Designing a helical minibinder for a Jiangellaceae polyketide cyclase

A lone tryptophan is the most distinctive residue of this site on a polyketide cyclase from Jiangellaceae. It belongs to a largely hydrophobic helical stretch, next to strands and loops that carry charged side chains.

Target sequence: MGPRRYVFGSRWRVAAPLDETWTFLTSPGQRWVDWWPSLETADVRRTAELVGSAARCTWRSPAGYRLTFGLTLTEVEPSRLVVLAADGDLTGTSTVLFAAEPEGTRLDIELRVTTTRAWMNAAGPVLGPLFRYGHRAVMRHGERGLRRVLAGSDVRDQRSAPGPSTVDDPGAPVKRENYC

Starting binder, 63 residues: DNLERLERNLHVMKEIFEEALDEYGDPEEVAEIFMEFFKENIDDPELFERFKEIMEEVIRERQ

Folding the sequences together gives this model.
């Protein structure tokens, strides 16, 4: 039974300017698990040049199933394009094109993959609608999450107006809440 | 919250199952494939049992 090929497309729009959106998504301190609800775990390894950076991610579909695959950055054109190689439960390529718009940033995301698990290949014709739904839901959650985190300064400004107490000990933040 | 999420998931899963039935003609075979997939890939036993009941109902309604 041969692998089944899928081509999925999604278009995200966020209100932040292109360079801000790009800087956030490529920031060393930023983690996808912090804003992408469908992403349960990510084991990320970054390089200084970005190309070669990789993550092994486990995604939970709203339908309740999980997929695990790695993503490796293979091409980077700043503020314009990234290409990722996928390997694992899905194997293939994803591209993200960035474009400035008057009201923010558009991301055009394409995923060209084959499924690699024997059960997915055997059941793929019947399960196509499930996989299409899962992709749409994961991507919709991603867009909403990115919009929220990039818009957080407005919420933070309202909450920050009183300020935290300056007389208190500074307390060390715990950095482990989103690690795999 | 868990009940509300469960009901949304079940509604969506019912629609997905119905779409698969519309595309493929043997309801028993389609149900078996969905059951095998969920048995292997879903770790929420309440969701699994509720979806099983929904598939059985949908098949009865189409007979």
């Amino acid at each position: 039974m041969g692998p089944r090929r899928y081509v999925f497309g999604s278009r995200w729009r966020v209100a932040a300017p292109l360079d801000e959106t790009w800087t956030f998504l490529t920031s060393p301190g930023q983690r996808w698990v912090d804003w992408w609800p469908s992403l349960e775990t990510a084991d990320v390894r970054r390089t200084a040049e970005l190309v070669g950076s990789a993550a092994r991610c486990t995604w939970r579909s709203p339908a309740g199933y999980r997929l695990t695959f790695g993503l490796t950055l293979t091409e980077v054109e700043p503020s314009r394009l990234v290409v990722l190689a996928a390997d694992g439960d899905l194997t293939g390529t994803s591209t993200v094109l960035f474009a400035a718009e008057p009201e923010g940033t558009r991301l055009d995301i394409e995923l060209r993959v084959t499924t690699t698990r024997a059960w997915m290949n055997a059941a793929g014709p019947v399960l196509g609608p499930l996989f299409r739904y899962g992709h749409r839901a994961v991507m919709r959650h991603g867009e909403r999450g990115l919009r929220r985190v990039l818009a957080g300064s407005d919420v933070r400004d309202q909450r920050s107006a009183p300020g935290p107490s300056t007389v208190d000990d500074p307390g060390a933040p715990v950095k482990r809440e989103n690690y795999c | 919250d868990n009940l509300e999420r469960l009901e949304r998931n079940l509604h969506v899963m019912k629609e997905i199952f119905e779409e698969a039935l519309d595309e493929y003609g043997d309801p028993e075979e389609v149900a078996e494939i969905f059951m095998e997939f969920f048995k292997e890939n879903i770790d929420d036993p309440e969701l699994f049992e509720r979806f099983k009941e929904i598939m059985e109902e949908v098949i009865r309604e189409r007979q």

Every structure and every judgment of binding here comes from computation, and none from experiment. Each design is made from, and compared with, the best one so far, called the parent.

1. With Ile16Trp applied, predicted binding to the target is reduced. The mutation puts a bulky indole in place of a branched aliphatic side chain in binder helix 1. Neither version can be placed reliably on the target, so contacts cannot explain the difference. The starting design remains the parent.

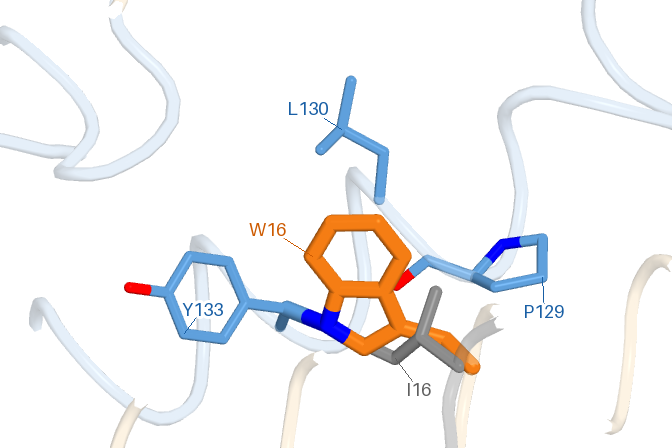
Ile16Trp with the old binder laid onto the new pose, showing the old side chain in gray, the new in orange, and target Pro129, Leu130 and Tyr133 in blue. Here and below, any dashes link polar atoms that lie close in one sampled model; the text follows the consensus of the predictions, so the two can differ.

2. For Phe34Tyr, the computed verdict is favorable. The binder now adopts a defined pose, in which Tyr34 of helix 2 lies against target Val126, Leu127 and Leu130 and hydrogen-bonds to the Val126 backbone. A hydroxyl is the only addition, so it probably supplies a directional anchor on a greasy surface. This design becomes the parent.

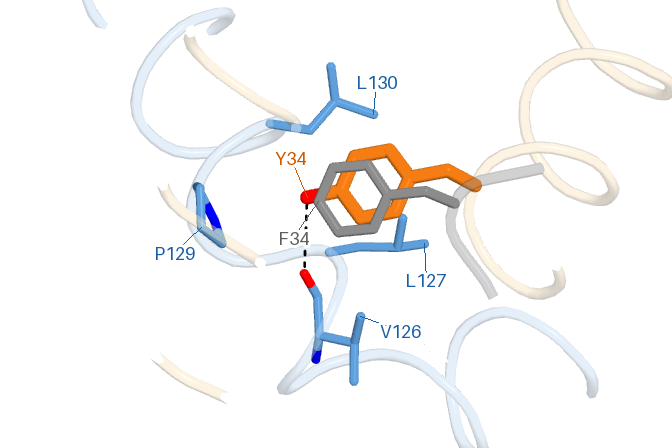
Phe34Tyr beside target Val126, Leu127, Pro129 and Leu130.

3. Should the binder carry Ile33Met + Asn41Trp, its affinity is expected to fall. In the parent, Ile33 of helix 2 touches target Ala123, Val126 and Leu127, while loop residue Asn41 makes a backbone-to-backbone hydrogen bond with target Arg66. The mutant has no dependable pose, and either change could be responsible. Both are dropped.

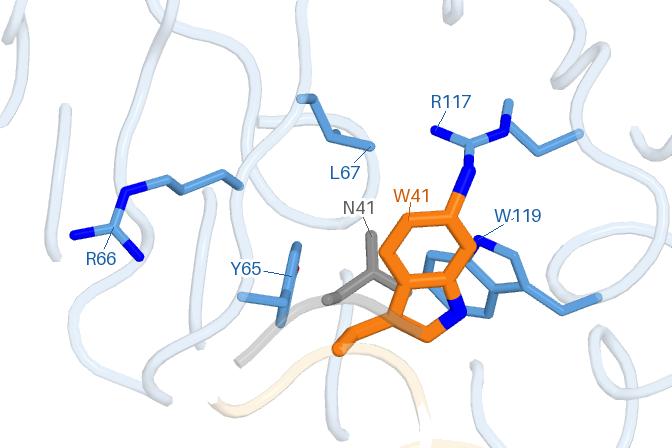
Asn41Trp near target Tyr65, Arg66, Leu67 and Trp119.

4. Consider Phe38Leu: relative to the parent, modelled affinity is lowered. Phe38 in binder helix 2 rests on target Leu130, and with leucine the binder's placement becomes uncertain. Hydrophobicity alone seems insufficient here, perhaps because the contact needs the reach of a ring. Phe38 stays.

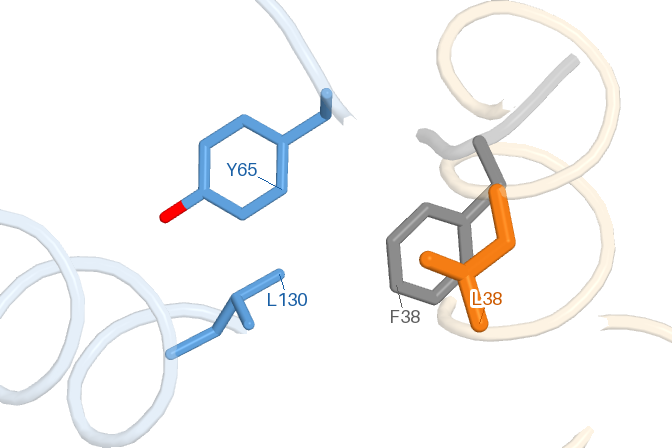
Phe38Leu with target Tyr65 and Leu130.

5. With Met13Arg + Tyr24Phe applied, binding is predicted to weaken. The parent's Met13, in helix 1, contacts target Ala63, and its loop residue Tyr24 meets target Pro125 and Val126, hydrogen-bonding to the Pro125 backbone. The pair adds charge at a nonpolar contact and removes a hydroxyl. Either might explain why no clear pose survives, and neither is kept.

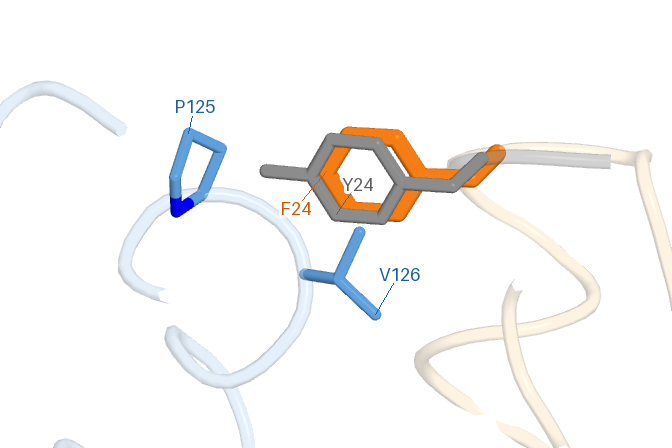
Tyr24Phe next to target Pro125 and Val126.

6. For Phe37Leu + Leu47Glu, the predicted verdict is strongly unfavorable. Phe37 of binder helix 2 nestles among target Tyr65, Trp119, Leu127, Leu130 and Phe131, whereas Leu47 of helix 3 only grazes target Ala63 and Gly64. The mutant cannot be positioned with confidence. Shrinking the well-surrounded ring is a plausible cause, but the new charge may also matter. The parent stands.

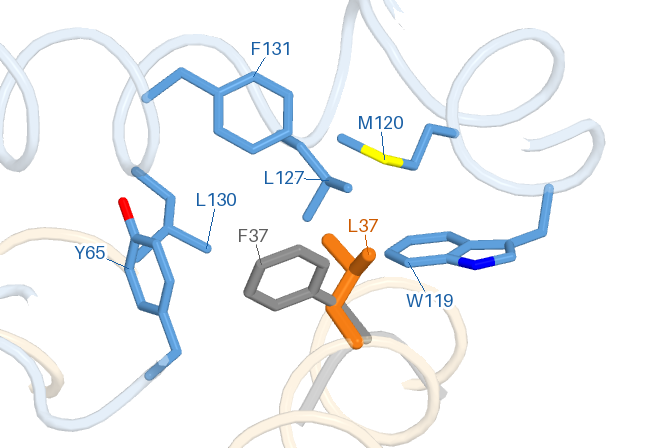
Phe37Leu laid onto the parent's pose, among target Tyr65, Trp119, Leu127, Leu130 and Phe131.

7. Should the binder carry Ala20His + Glu40Gln, its computed affinity falls. Ala20 in binder helix 1 lightly brushes target Val126 and Pro129, and loop residue Glu40 leans on target Trp119 and hydrogen-bonds to it. Histidine may crowd the target helix, or glutamine may be a weaker partner for the indole. The pose becomes unreliable, and the pair is discarded.

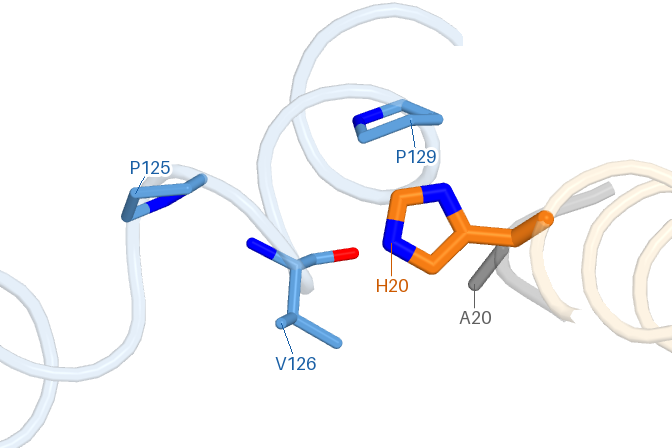
Ala20His near target Pro125, Val126 and Pro129.

8. Consider Glu19Arg, which lowers predicted affinity. Glu19 of binder helix 1 contacts target Pro129 and forms a salt bridge with target Arg132. Reversing the charge probably turns attraction into repulsion, and the binder no longer finds a settled position. Glutamate is retained.

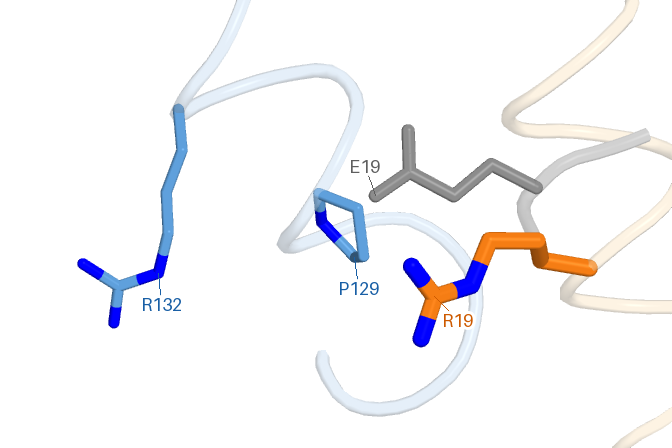
Glu19Arg with target Pro129 and Arg132.

9. With Tyr24Asn applied, modelled binding is enhanced. This binder loop residue gives up both its packing and its hydrogen bond with target Pro125, keeping only contact with target Val126. The contacts therefore do not explain the gain, although asparagine often suits the backbone geometry of a turn. The mutation joins the parent.

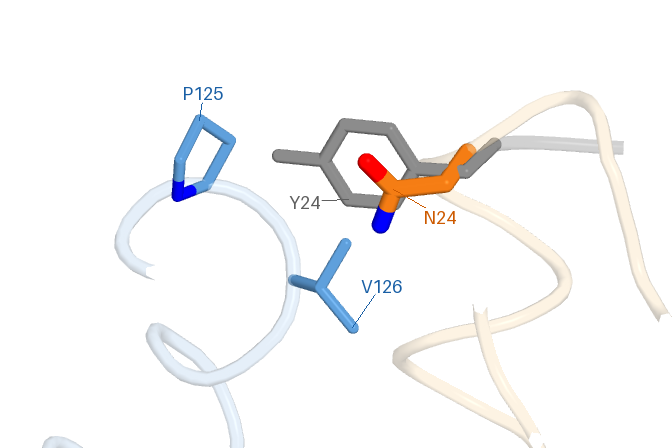
Tyr24Asn beside target Pro125 and Val126.

10. For Ala20Trp + Asp43Tyr, the computed verdict is decidedly unfavorable, a large drop. Binder loop residue Asp43 forms a salt bridge with target Arg66, which neutral tyrosine cannot reproduce. Tryptophan meanwhile adds great bulk where the binder's Ala20 just reaches target Val126 and Pro129. No trustworthy pose emerges, the two effects cannot be separated, and the parent is unchanged.

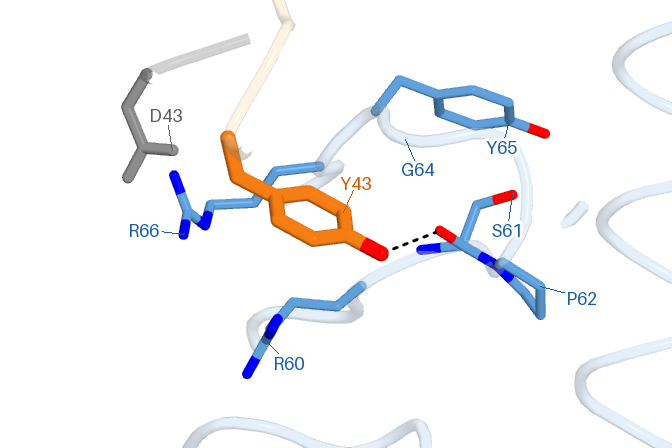
Asp43Tyr near target Arg60, Tyr65 and Arg66.

11. Should the binder carry Glu23Pro + Phe37Val, its affinity is expected to fall steeply. Proline removes the charge that pairs binder Glu23 with target Arg132 and may distort the end of helix 1. Valine is probably too short to fill Phe37's place among target Tyr65, Trp119, Leu127, Leu130 and Phe131. The design lacks a defined pose and is set aside.

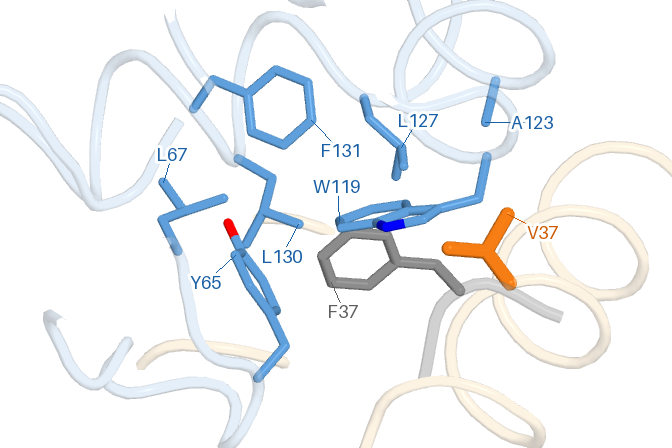
Phe37Val among target Tyr65, Trp119, Leu127, Leu130 and Phe131.

12. Consider Glu23Phe + Tyr34Phe: predicted affinity is far below the parent's. The binder loses both the carboxylate that pairs with target Arg132 and the hydroxyl that bonds to the backbone of target Val126, and its placement becomes doubtful. Extra hydrophobic surface apparently cannot replace these polar links. Neither mutation is carried forward.

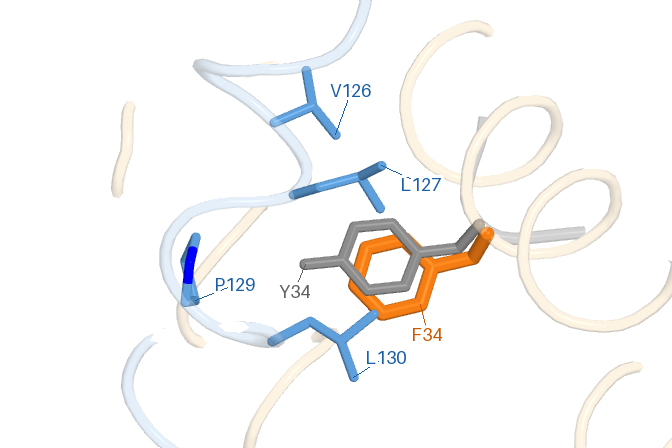
Tyr34Phe laid onto the parent's pose, with target Val126, Leu127, Pro129 and Leu130.

13. With Ile33Val + Phe37Tyr applied, binding is predicted to improve. In binder helix 2, the shorter Val33 releases target Ala123 but keeps Val126 and Leu127. Tyr37 still sits among target Trp119, Leu127, Leu130 and Phe131, and trades contact with target Tyr65 for a hydrogen bond to the Arg66 backbone. That bond may help, though neither mutation is tested alone. Both enter the parent.

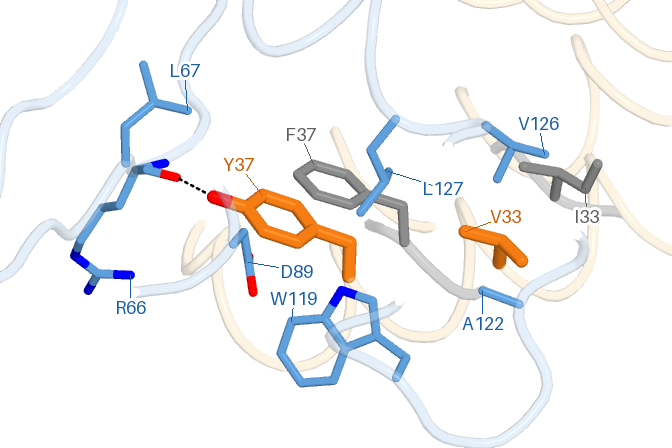
Phe37Tyr and Ile33Val with target Arg66, Trp119, Val126 and Leu127.

14. For Val12Tyr + Ala20Lys, the modelled verdict is strongly unfavorable. In the parent's helix 1, Val12 fits against target Ala63 and Tyr133, while Ala20 skims Val126 and Pro129. Both replacements are much larger, so crowding may be why no convincing pose remains. Every enlargement of Ala20 so far fares poorly, but always alongside another mutation. The pair is rejected.

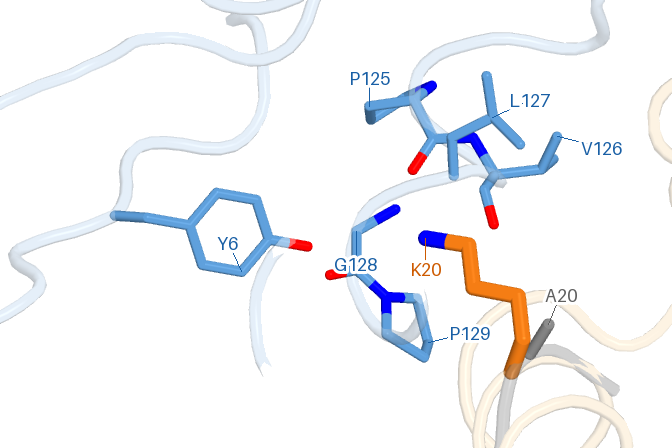
Ala20Lys laid onto the parent's pose, near target Tyr6, Pro125, Val126 and Pro129.

15. Should the binder carry Asn9Val + Tyr34Phe, its predicted affinity falls sharply. Asn9 in binder helix 1 touches target Ala63, but valine makes no lasting contact. Phe34 keeps target Val126 and Leu127 while losing Leu130 and the backbone hydrogen bond. Binder Phe38 also leaves Leu130, and new contacts from binder Met13 to target Leu130 and from binder Tyr37 to target Tyr65 evidently do not compensate. The result agrees with design 2 on the hydroxyl, though Val9 may contribute. The parent stays.

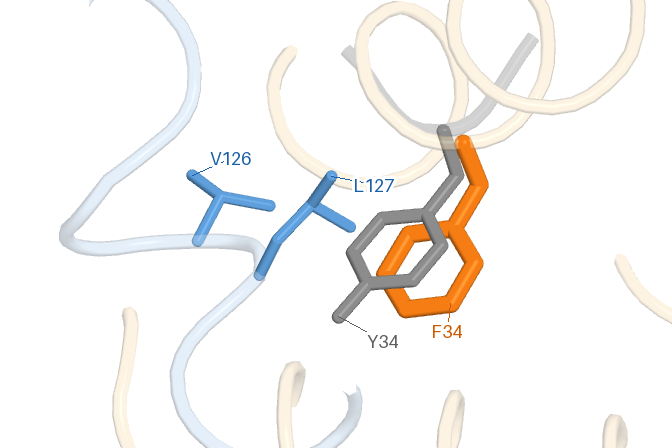
Tyr34Phe with the old binder laid onto the new pose, beside target Val126 and Leu127.

16. Consider Glu23Met: computed affinity is greatly lowered. Methionine offers similar length in binder helix 1 but no charge for the salt bridge to target Arg132, and the pose is no longer dependable. Unlike designs 11 and 12, this one isolates position 23, and it suggests that the acid itself matters. Glu23 is kept.

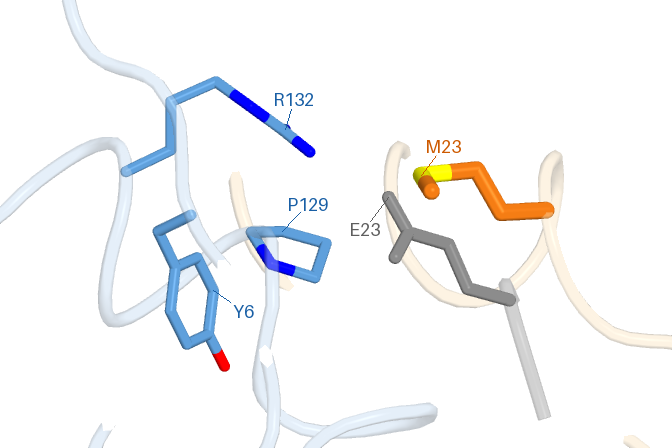
Glu23Met near target Tyr6, Pro129 and Arg132.

17. With Val12Ile + Asn41Lys applied, predicted binding is enhanced. Binder Ile12 keeps target Ala63 and Tyr133 and also reaches Pro62. In the binder loop, Lys41 preserves the backbone hydrogen bond with target Arg66, moves its packing from Arg66 to Leu67 and Asp89, and forms a salt bridge with Asp89. Fuller packing, the new charge pair or both may account for the gain. This design becomes the parent.

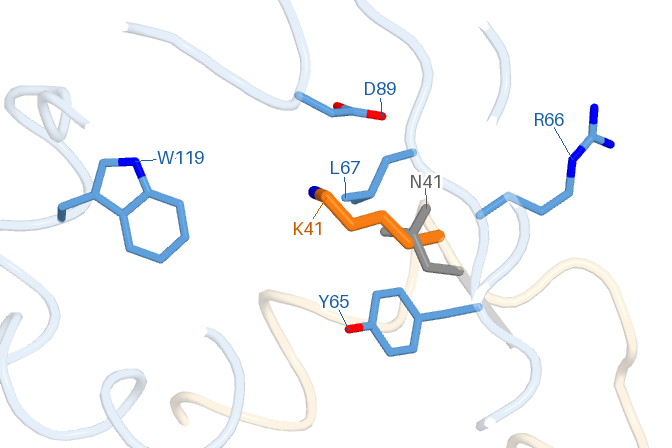
Asn41Lys with target Arg66, Leu67 and Asp89.

18. For Phe38Ala, the computed verdict is strongly unfavorable. The parent's Phe38 spans target Tyr65 and Leu130, whereas alanine holds no consistent contact, and the binder shifts. Its Tyr37 gains target Tyr65 and a hydrogen bond to the Ala63 backbone, and its Lys41 meets target Trp119. However, binder Asn9 loses target Ala63, and binder Ile12 loses both Pro62 and Ala63. Together with design 4, this suggests that the ring helps seat the whole binder. The mutation is dropped.

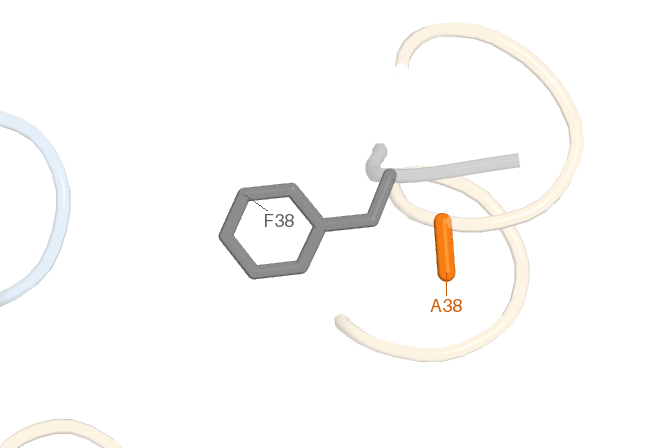
Phe38Ala with the old binder laid onto the new pose.

The best design overall is design 17, which carries Val12Ile + Tyr24Asn + Ile33Val + Phe34Tyr + Phe37Tyr + Asn41Lys. It is predicted to bind far better than the start, through a confidently modelled interface.

Final sequence: DNLERLERNLHIMKEIFEEALDENGDPEEVAEVYMEYFKEKIDDPELFERFKEIMEEVIRERQ

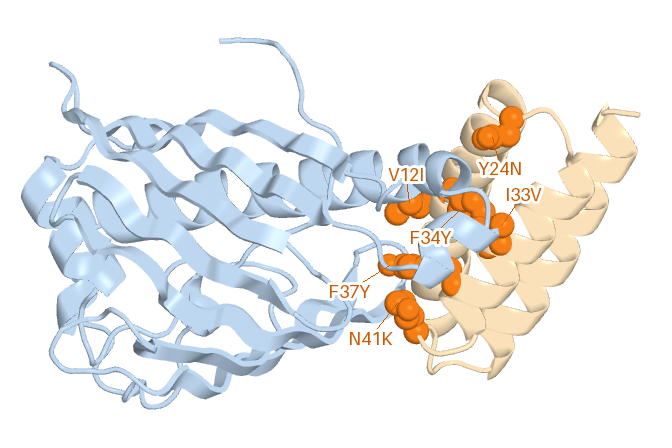
The whole final complex, with the target in pale blue, the binder in pale orange and side chains that differ from the start as orange spheres.

The predictions favor a binder with an aromatic core on helix 2. Position 34 does best as tyrosine, whose ring covers target Val126, Leu127 and Leu130 while it hydrogen-bonds to the Val126 backbone. Position 37 suits a ring against target Trp119, Leu127, Leu130 and Phe131. Its hydrogen bond from design 13 is not seen in the final interface, so packing is the more consistent feature. Position 38 favors phenylalanine between target Tyr65 and Leu130.

Smaller side chains fill in around this core. Binder Ile12 and Ile16 together cover target Pro62, Ala63, Pro129, Leu130 and Tyr133, while binder Asn24, Val30 and Val33 gather around target Val126. At the rim, the models favor complementary charges: binder Glu19 and Glu23 for target Arg132, binder Asp43 for target Arg60 and Arg66, and binder Lys41 for target Asp89, with its backbone bonded to that of Arg66.

Single mutations argue against omitting the hydroxyl at binder position 34, shrinking Phe38, reversing the charge of Glu19 or making Glu23 nonpolar. Bulk at position 20, aliphatic side chains at 37 and loss of the acid at 43 also look worth avoiding, although those predictions rest only on paired mutations.